Side-chain swaps in an antibody Fv designed against CspA

The target was cold shock-like protein CspA: MATGTVKWFNDAKGFGFISPDDGGEDLFAHFSEIQAGGFKSLQEGQKVSYEVKQGPKGKQAANIKDRYRNNFPLCSAC

The starting Fv had a heavy chain (HC) and a light chain (LC), each numbered sequentially: VH: QVQLQESGPGLVKPSETLSLTCTVSGFSVSSYVLHWVRQAPGKGLEWLGVISTLGSAFYNTPFTSRLTISVDTSKNQFSLKLSSVTAADTAVYYCARDEDEVIQHWGQGTLVTVSS VL: EIVLTQSPDFQSVTPKEKVTITCRASQSVDYYFHWYQQKPDQSPKLLIKHASTLESGIPSRFSGSGSGTDFTLTINSLEAEDAATYYCQQNKGKYDTFGQGTKLEIK

Folding the sequences together gives this model.
Amino acid sequence: MATGTVKWFNDAKGFGFISPDDGGEDLFAHFSEIQAGGFKSLQEGQKVSYEVKQGPKGKQAANIKDRYRNNFPLCSAC
Amino acid sequence: QVQLQESGPGLVKPSETLSLTCTVSGFSVSSYVLHWVRQAPGKGLEWLGVISTLGSAFYNTPFTSRLTISVDTSKNQFSLKLSSVTAADTAVYYCARDEDEVIQHWGQGTLVTVSS
Amino acid sequence: EIVLTQSPDFQSVTPKEKVTITCRASQSVDYYFHWYQQKPDQSPKLLIKHASTLESGIPSRFSGSGSGTDFTLTINSLEAEDAATYYCQQNKGKYDTFGQGTKLEIK
């Protein structure tokens, strides 16, 4: 739905922020929204897709996936 | 009722390791993100670091080489070790519980003095 | 590192007066911004979370406003028990930081 770049994510805190590709405010990203089979984490600079939802803290990223389906997330330079 | 209580030696000699334990009640250490914060006498609050529900720790930059935060789920405790202390490490040390990404419950604090 | 600068450092106030404390962030923290009260010889206590949400059990005379870089804590009718040091805090950045504190005394 929407796309962006991970600004930072901290495994110990369990959250981080995504900078939207279309501009606007950074989105809160909770580890529970990461769609991965194993350890739920994001890397700084990782390209992601997500849905925007309203939470008690404002806009949040939901259903966070690696955006790199064709040139997806195996490319550290993307 | 949620409670956190710091304990440990009140006096530590320079170059030694400061070691503190936070004993909690009313919740499990494995269910919440946990913080350590300190306050030098007459000064403001300084964030030291955090430990996840899975035992993964993250430290503020000045403390990366000296600070260890760990959890003991069998005792329902988490701990802080700060190596190579100096007088600058004299402070009241607080343990605290994070709730929904906000530091919400604080321990009573314990003063640790670093002096010869 | 996101630096938080409070103003004023110290304020002596009369009961029943309105008190305003400000906190400025060196870069935007959006709404990831919180206020704490610390009475003498006590641990900090959460007052306001996410810039403007009053924590349960906190008197309604306390309110917070602002977003981004400029934030304000307001005490509408100061009570004697409000004599304390007030700290702002942000957790938008990778490292949590606190403001330097604002000490309120009662005249």

All structures and binding outcomes here are computed predictions, with no affinity measurements behind them.

Round 1 tried LC N91H in CDR-L3, where the asparagine only grazed the target's W8, F15 and F17. Predicted binding was reduced, so the starting design remained the parent sequence, the best so far and the base for the next swap. The variant could not be placed on the target with confidence. A rigid, polar imidazole ring may have fitted poorly beside those aromatic side chains.

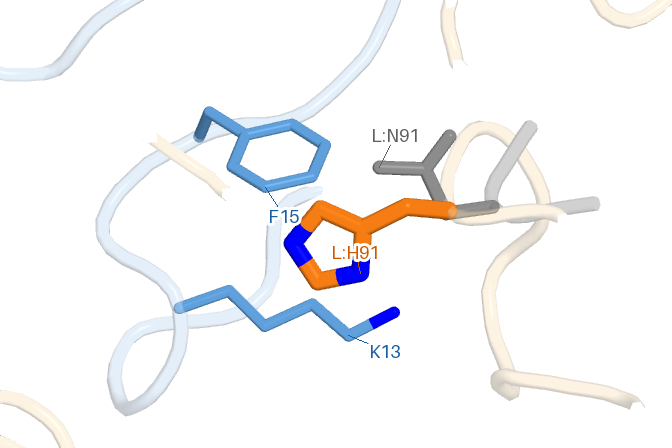
LC N91H near target K13 and F15, with the old side chain in gray, the new one in orange and target residues in blue. In every panel, a dashed line is a polar contact in that particular model; some don't hold up in repeat predictions, and the text doesn't count them.

Round 2 moved one position along, to LC K92M. The lysine lay against target F17 and D26, formed a salt bridge with D26 and made a backbone hydrogen bond to W8, though it also sat near the like charge of target K7. This variant was expected to be a weaker binder and was dropped. No reliable binding geometry emerged. Methionine is long but uncharged, so the salt bridge was probably worth more than relief from repulsion.

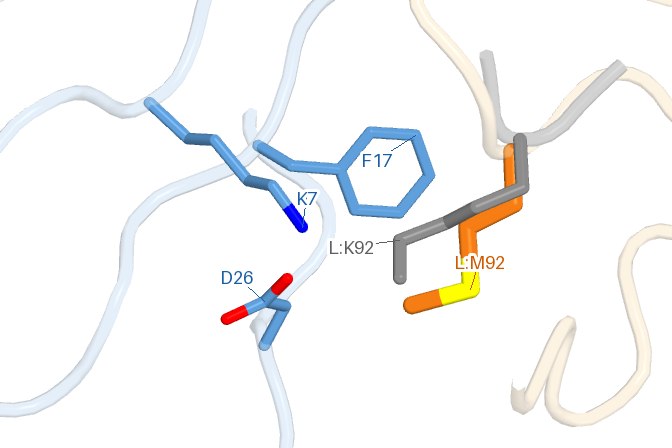
LC K92M beside target K7, F17 and D26.

In round 3, LC D30Y replaced a CDR-L1 aspartate that sat close to another negative charge, target D26. The modelled interface improved, and the swap entered the parent sequence. The tyrosine rested against target E25 and D26 and hydrogen-bonded to the backbone of D26. It likely helped in two ways, removing repulsion from this acidic loop and supplying a broad, neutral surface to cover it.

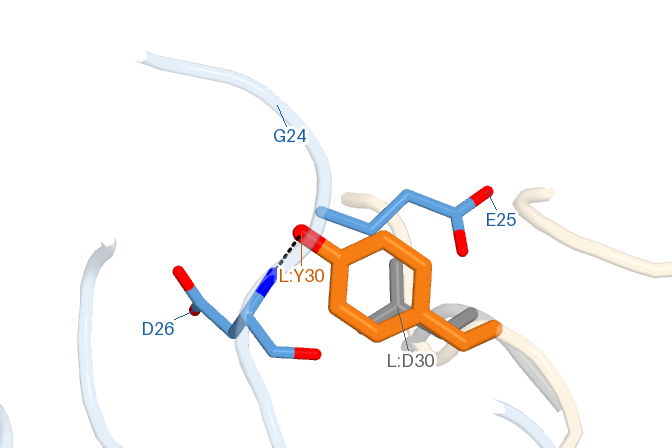
LC D30Y with target G24, E25 and D26.

Round 4 tested HC E101Y in CDR-H3. The glutamate contacted target F15 and F28, hydrogen-bonded to H30 and formed a salt bridge with K57. The swap was predicted to weaken binding greatly and was not kept. The model offered no trustworthy arrangement of the complex. An aromatic ring might seem suited to two phenylalanines, but it removed the charge pairing and may also have been too bulky.

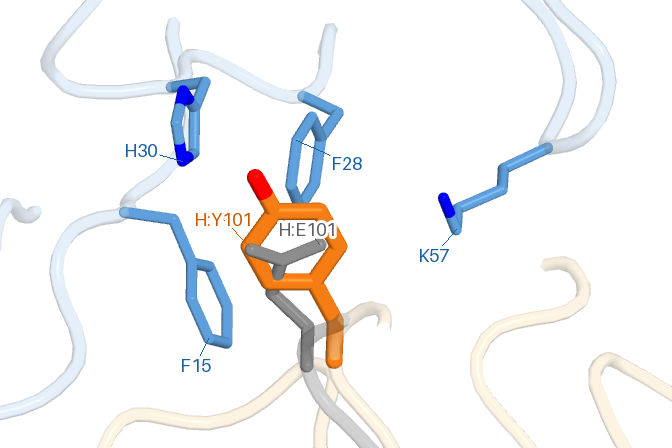
HC E101Y among target F15, F28, H30 and K57.

Round 5 made LC Y31D, at a CDR-L1 tyrosine with no consistent target contact. Predicted binding was reduced, and the tyrosine stayed. The aspartate formed no lasting contact either, so the contacts did not explain the result.

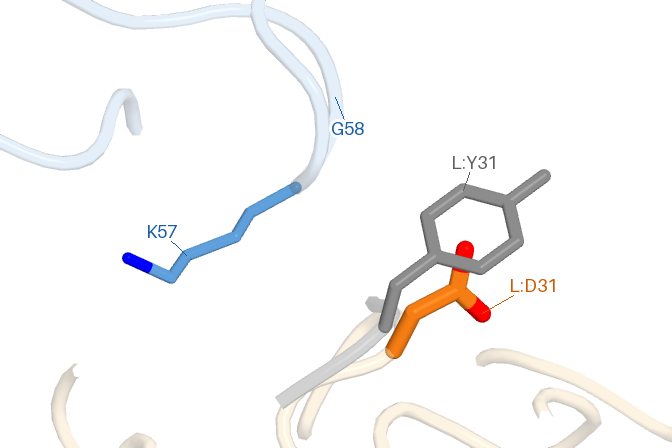
LC Y31D shown with target K57 and G58.

Round 6 tried HC E101N, replacing the glutamate that touched target F15, F28, H30 and K57. The variant was expected to be a much weaker binder and was set aside. Its position on the target was uncertain. Asparagine can form hydrogen bonds, but it is shorter and neutral, which suggested that polarity alone could not substitute for the reach and charge of glutamate.

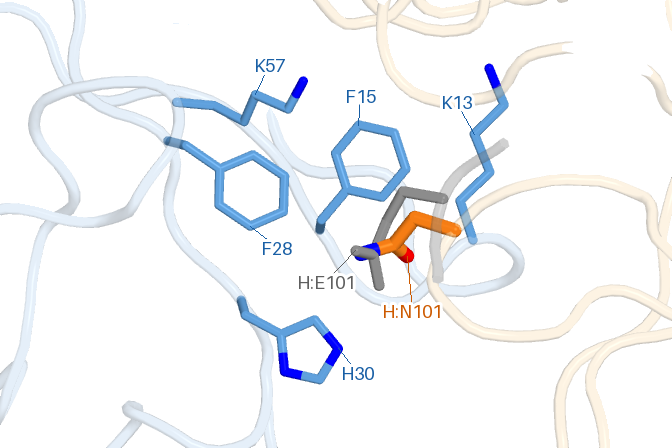
HC E101N with target K13, F15, F28, H30 and K57.

Round 7 turned to CDR-H2 with HC A57R, where the alanine only brushed target A12. The modelled interface deteriorated sharply, leaving the parent sequence as it was. There was no dependable complex from which to read new contacts. Arginine's bulk or positive charge may have been hard to accommodate, since so faint an original contact hardly accounted for the loss.

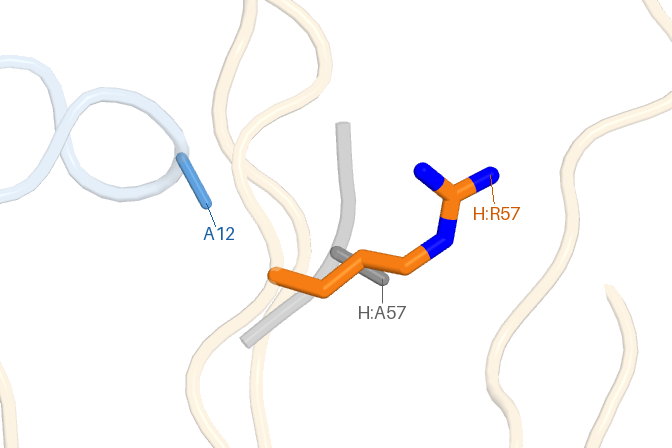
HC A57R laid onto the pose of the parent sequence, near target A12.

In round 8, HC S52D changed a serine in the same loop that nestled against target A12. Predicted binding was greatly reduced, and the serine was retained. The variant had no well-defined placement. Alanine's methyl group offers a carboxylate nothing to pair with, so the likely cost was stripping water from a larger, charged group in a close-fitting spot.

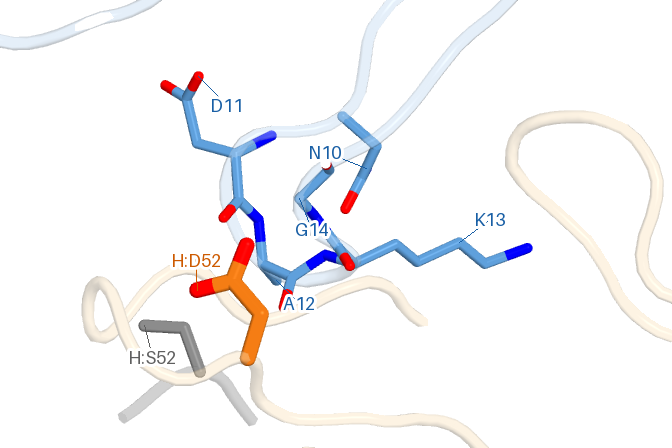
HC S52D laid onto the pose of the parent sequence, with target N10, D11, A12, K13 and G14.

Round 9 examined HC V50L, also in CDR-H2, where the valine made glancing contact with target A12 and K13. This swap was predicted to weaken binding severely and was discarded. No convincing complex was obtained. Both residues are hydrophobic, but leucine is longer and branches farther from the backbone, so it may have crowded the target loop or neighbouring antibody residues.

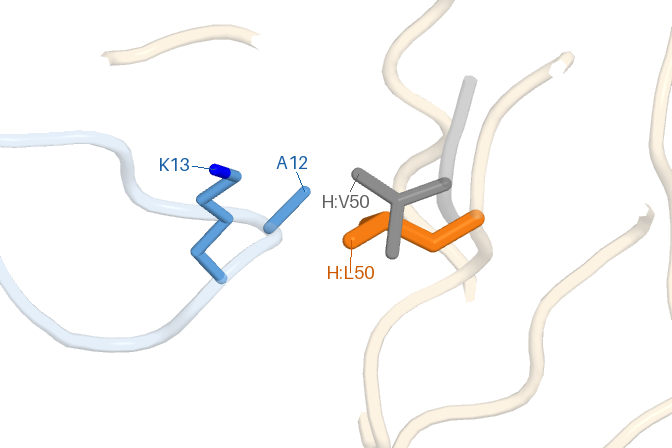
HC V50L next to target A12 and K13.

Round 10 introduced HC E101K, reversing the charge of the residue that paired with target K57 and contacted F15, F28 and H30. A far weaker binder was expected, and the parent sequence stood. The model could not settle on a binding mode. Lysine presumably turned an attraction to target K57 into a repulsion.

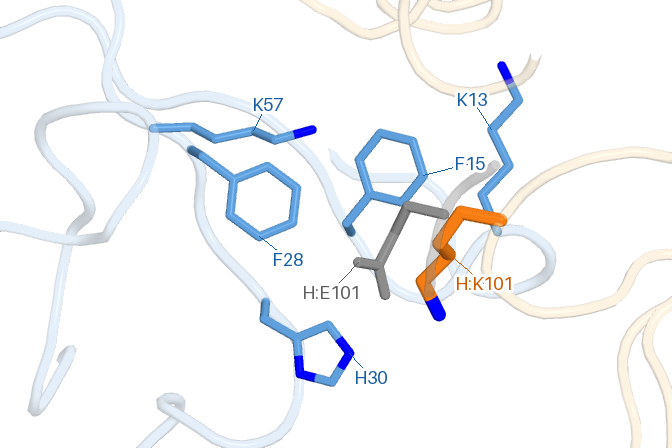
HC E101K with target K13, F15, F28, H30 and K57.

Round 11 tried HC E101A, trimming the same glutamate, with its links to target F15, F28, H30 and K57, to a methyl group. Predicted binding was reduced, though less drastically than with the earlier swaps here, and the glutamate stayed. Alanine still touched target F15 and F28, but the hydrogen bond and salt bridge were gone. HC D100 also lost its backbone hydrogen bond to target K57, while HC V50 gained contact with target A12. A small nonpolar group apparently fitted the aromatic surface without making up for the polar bonds.

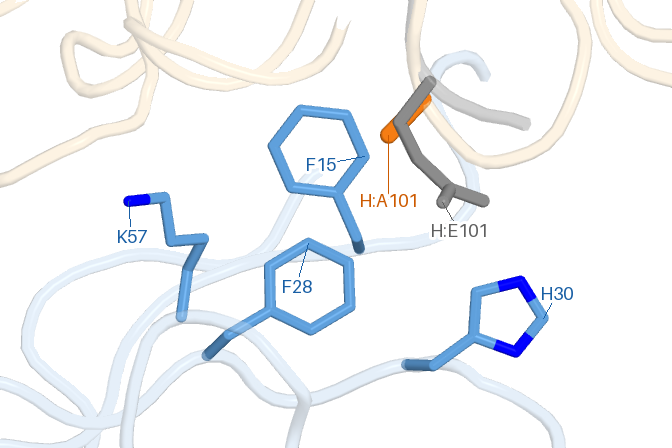
HC E101A beside target F15, F28, H30 and K57.

In round 12, LC Y32V replaced a CDR-L1 tyrosine that lay against target F17 and F28. The modelled interface deteriorated badly, and the swap was rejected. The variant's contacts could not be assigned reliably. Valine is hydrophobic, but it probably lacked the reach and flat face needed to cover two phenylalanines on the target's strands.

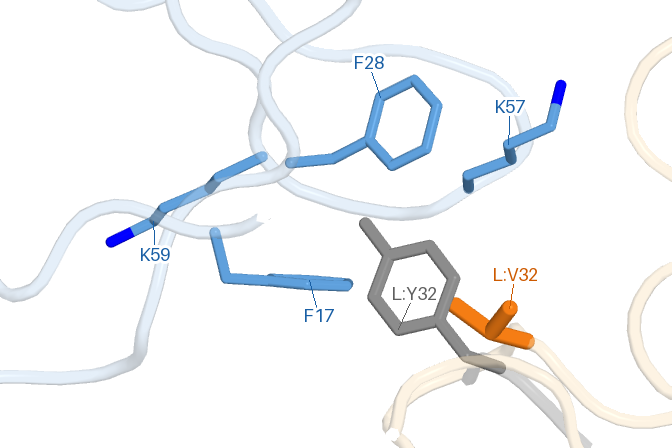
LC Y32V with target F17, F28, K57 and K59.

Round 13 tested LC N91I, at the CDR-L3 asparagine that skimmed target W8, F15 and F17. The swap was predicted to strengthen binding, and it joined LC D30Y in the parent sequence. Isoleucine packed against target F15. A branched hydrocarbon likely matched this aromatic patch better than the polar side chain of either asparagine or histidine.

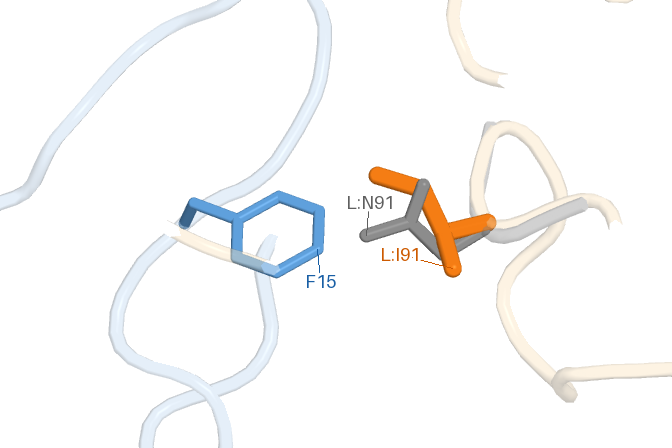
LC N91I beside target F15.

Round 14 made HC F58L in CDR-H2, where the phenylalanine leaned on target N10. Predicted binding was improved, and this variant became the parent sequence. Leucine kept the contact with target N10 and added one with K13, while HC S56 came to rest against target A12. The smaller, more flexible side chain may have let CDR-H2 sit closer to the target loop.

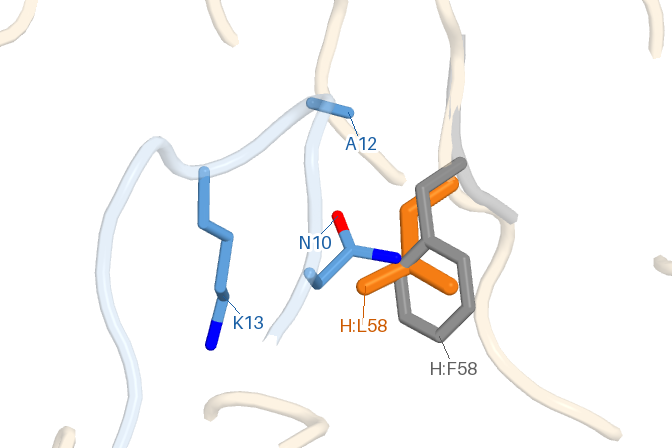
HC F58L with target N10, A12 and K13.

Round 15 tried LC I91V, taking one carbon from the isoleucine that contacted target F15. The variant was expected to be a weaker binder, so isoleucine was kept. Valine made only marginal contact with target F15 and F17. Together with the other residues seen here, this suggested that the position needed sufficient length as well as nonpolar character.

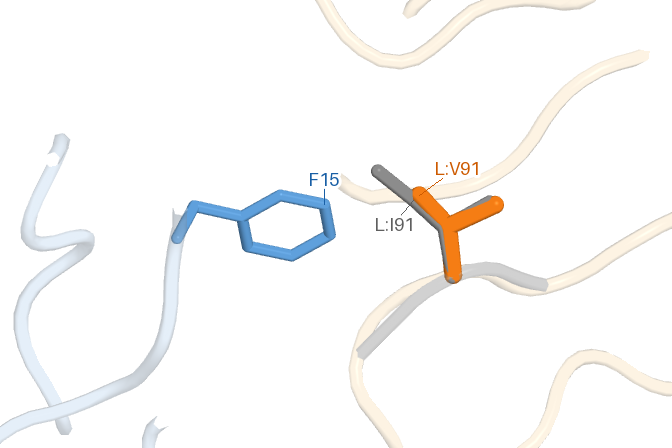
LC I91V near target F15.

In round 16, HC E101R replaced the CDR-H3 glutamate, which at this stage lay against target F15 and F28 and paired with K57. Predicted binding was steeply reduced, and the swap was not carried forward. The complex could not be modelled with confidence. Like lysine, arginine probably set a long, positive side chain against target K57.

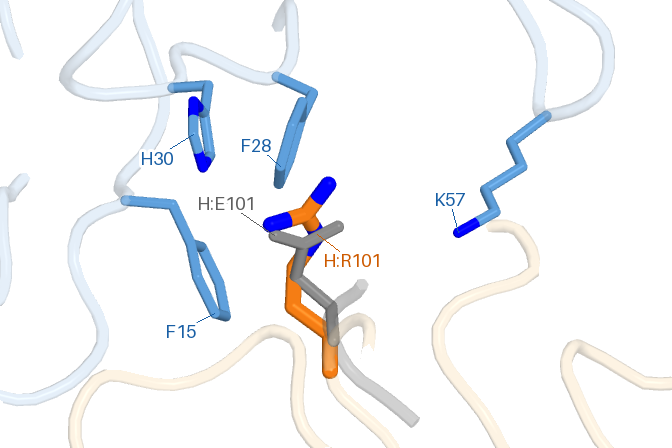
HC E101R among target F15, F28, H30 and K57.

Round 17 tested LC H50E, at a CDR-L2 histidine that touched target K57. Predicted binding was essentially unchanged, and the parent sequence kept its histidine. The glutamate preserved the contact and added a salt bridge to target K57. That lysine also gained a backbone hydrogen bond with HC D100 and packing from HC E101. The extra contacts did not explain the flat outcome, although the cost of desolvating another acid near HC E101 might have offset them.

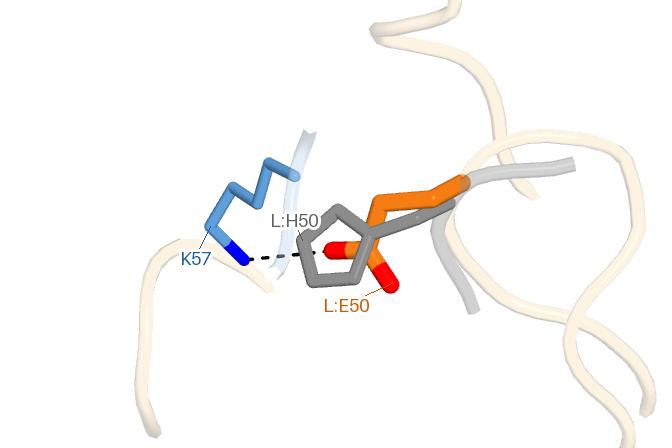
LC H50E next to target K57.

The best design overall came from round 14 and carried LC D30Y/N91I and HC F58L. It was expected to be a much stronger binder than the starting Fv, with moderate confidence in its modelled interface.

Its sequence was: VH: QVQLQESGPGLVKPSETLSLTCTVSGFSVSSYVLHWVRQAPGKGLEWLGVISTLGSALYNTPFTSRLTISVDTSKNQFSLKLSSVTAADTAVYYCARDEDEVIQHWGQGTLVTVSS VL: EIVLTQSPDFQSVTPKEKVTITCRASQSVYYYFHWYQQKPDQSPKLLIKHASTLESGIPSRFSGSGSGTDFTLTINSLEAEDAATYYCQQIKGKYDTFGQGTKLEIK

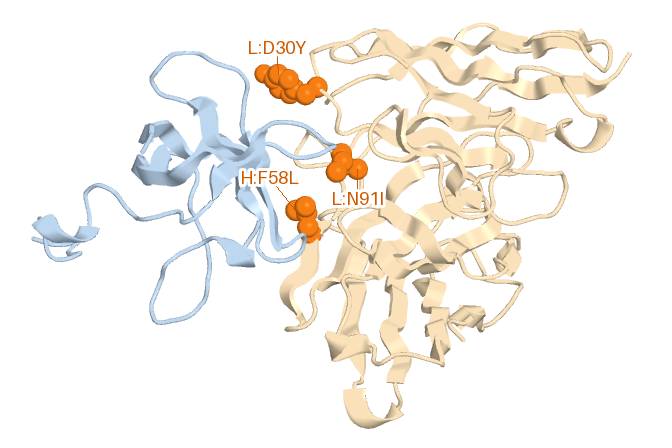
The whole final complex, with the target in pale blue, the binder in pale orange and the side chains changed by LC D30Y/N91I and HC F58L as orange spheres.

Over the target's aromatic strands, the predictions favored a large ring at LC 32, where tyrosine covered target F17 and F28, and a nonpolar side chain at LC 91 long enough to reach target F15, as isoleucine was. At HC 101 they favored glutamate, which combined contact with target F15 and F28 and a salt bridge to K57. Every replacement tried there reduced predicted binding, alanine least. Beside the target's acidic E25 and D26, they preferred tyrosine at LC 30 and lysine at LC 92.

Along the target loop from N10 to K13, the predictions favored compact side chains at HC V50, S52 and A57, and leucine over phenylalanine at HC 58. HC W47 and LC G93, K94 and D96 also held target K13 through packing, backbone hydrogen bonds and a salt bridge, although no swap tested them.

The predictions argued against added bulk or charge at those compact CDR-H2 positions, aspartate at LC 30 or 31, valine at LC 32 or 91, and giving up the salt bridges at HC 101 and LC 92. Another acid facing target K57, at LC 50, brought no predicted gain.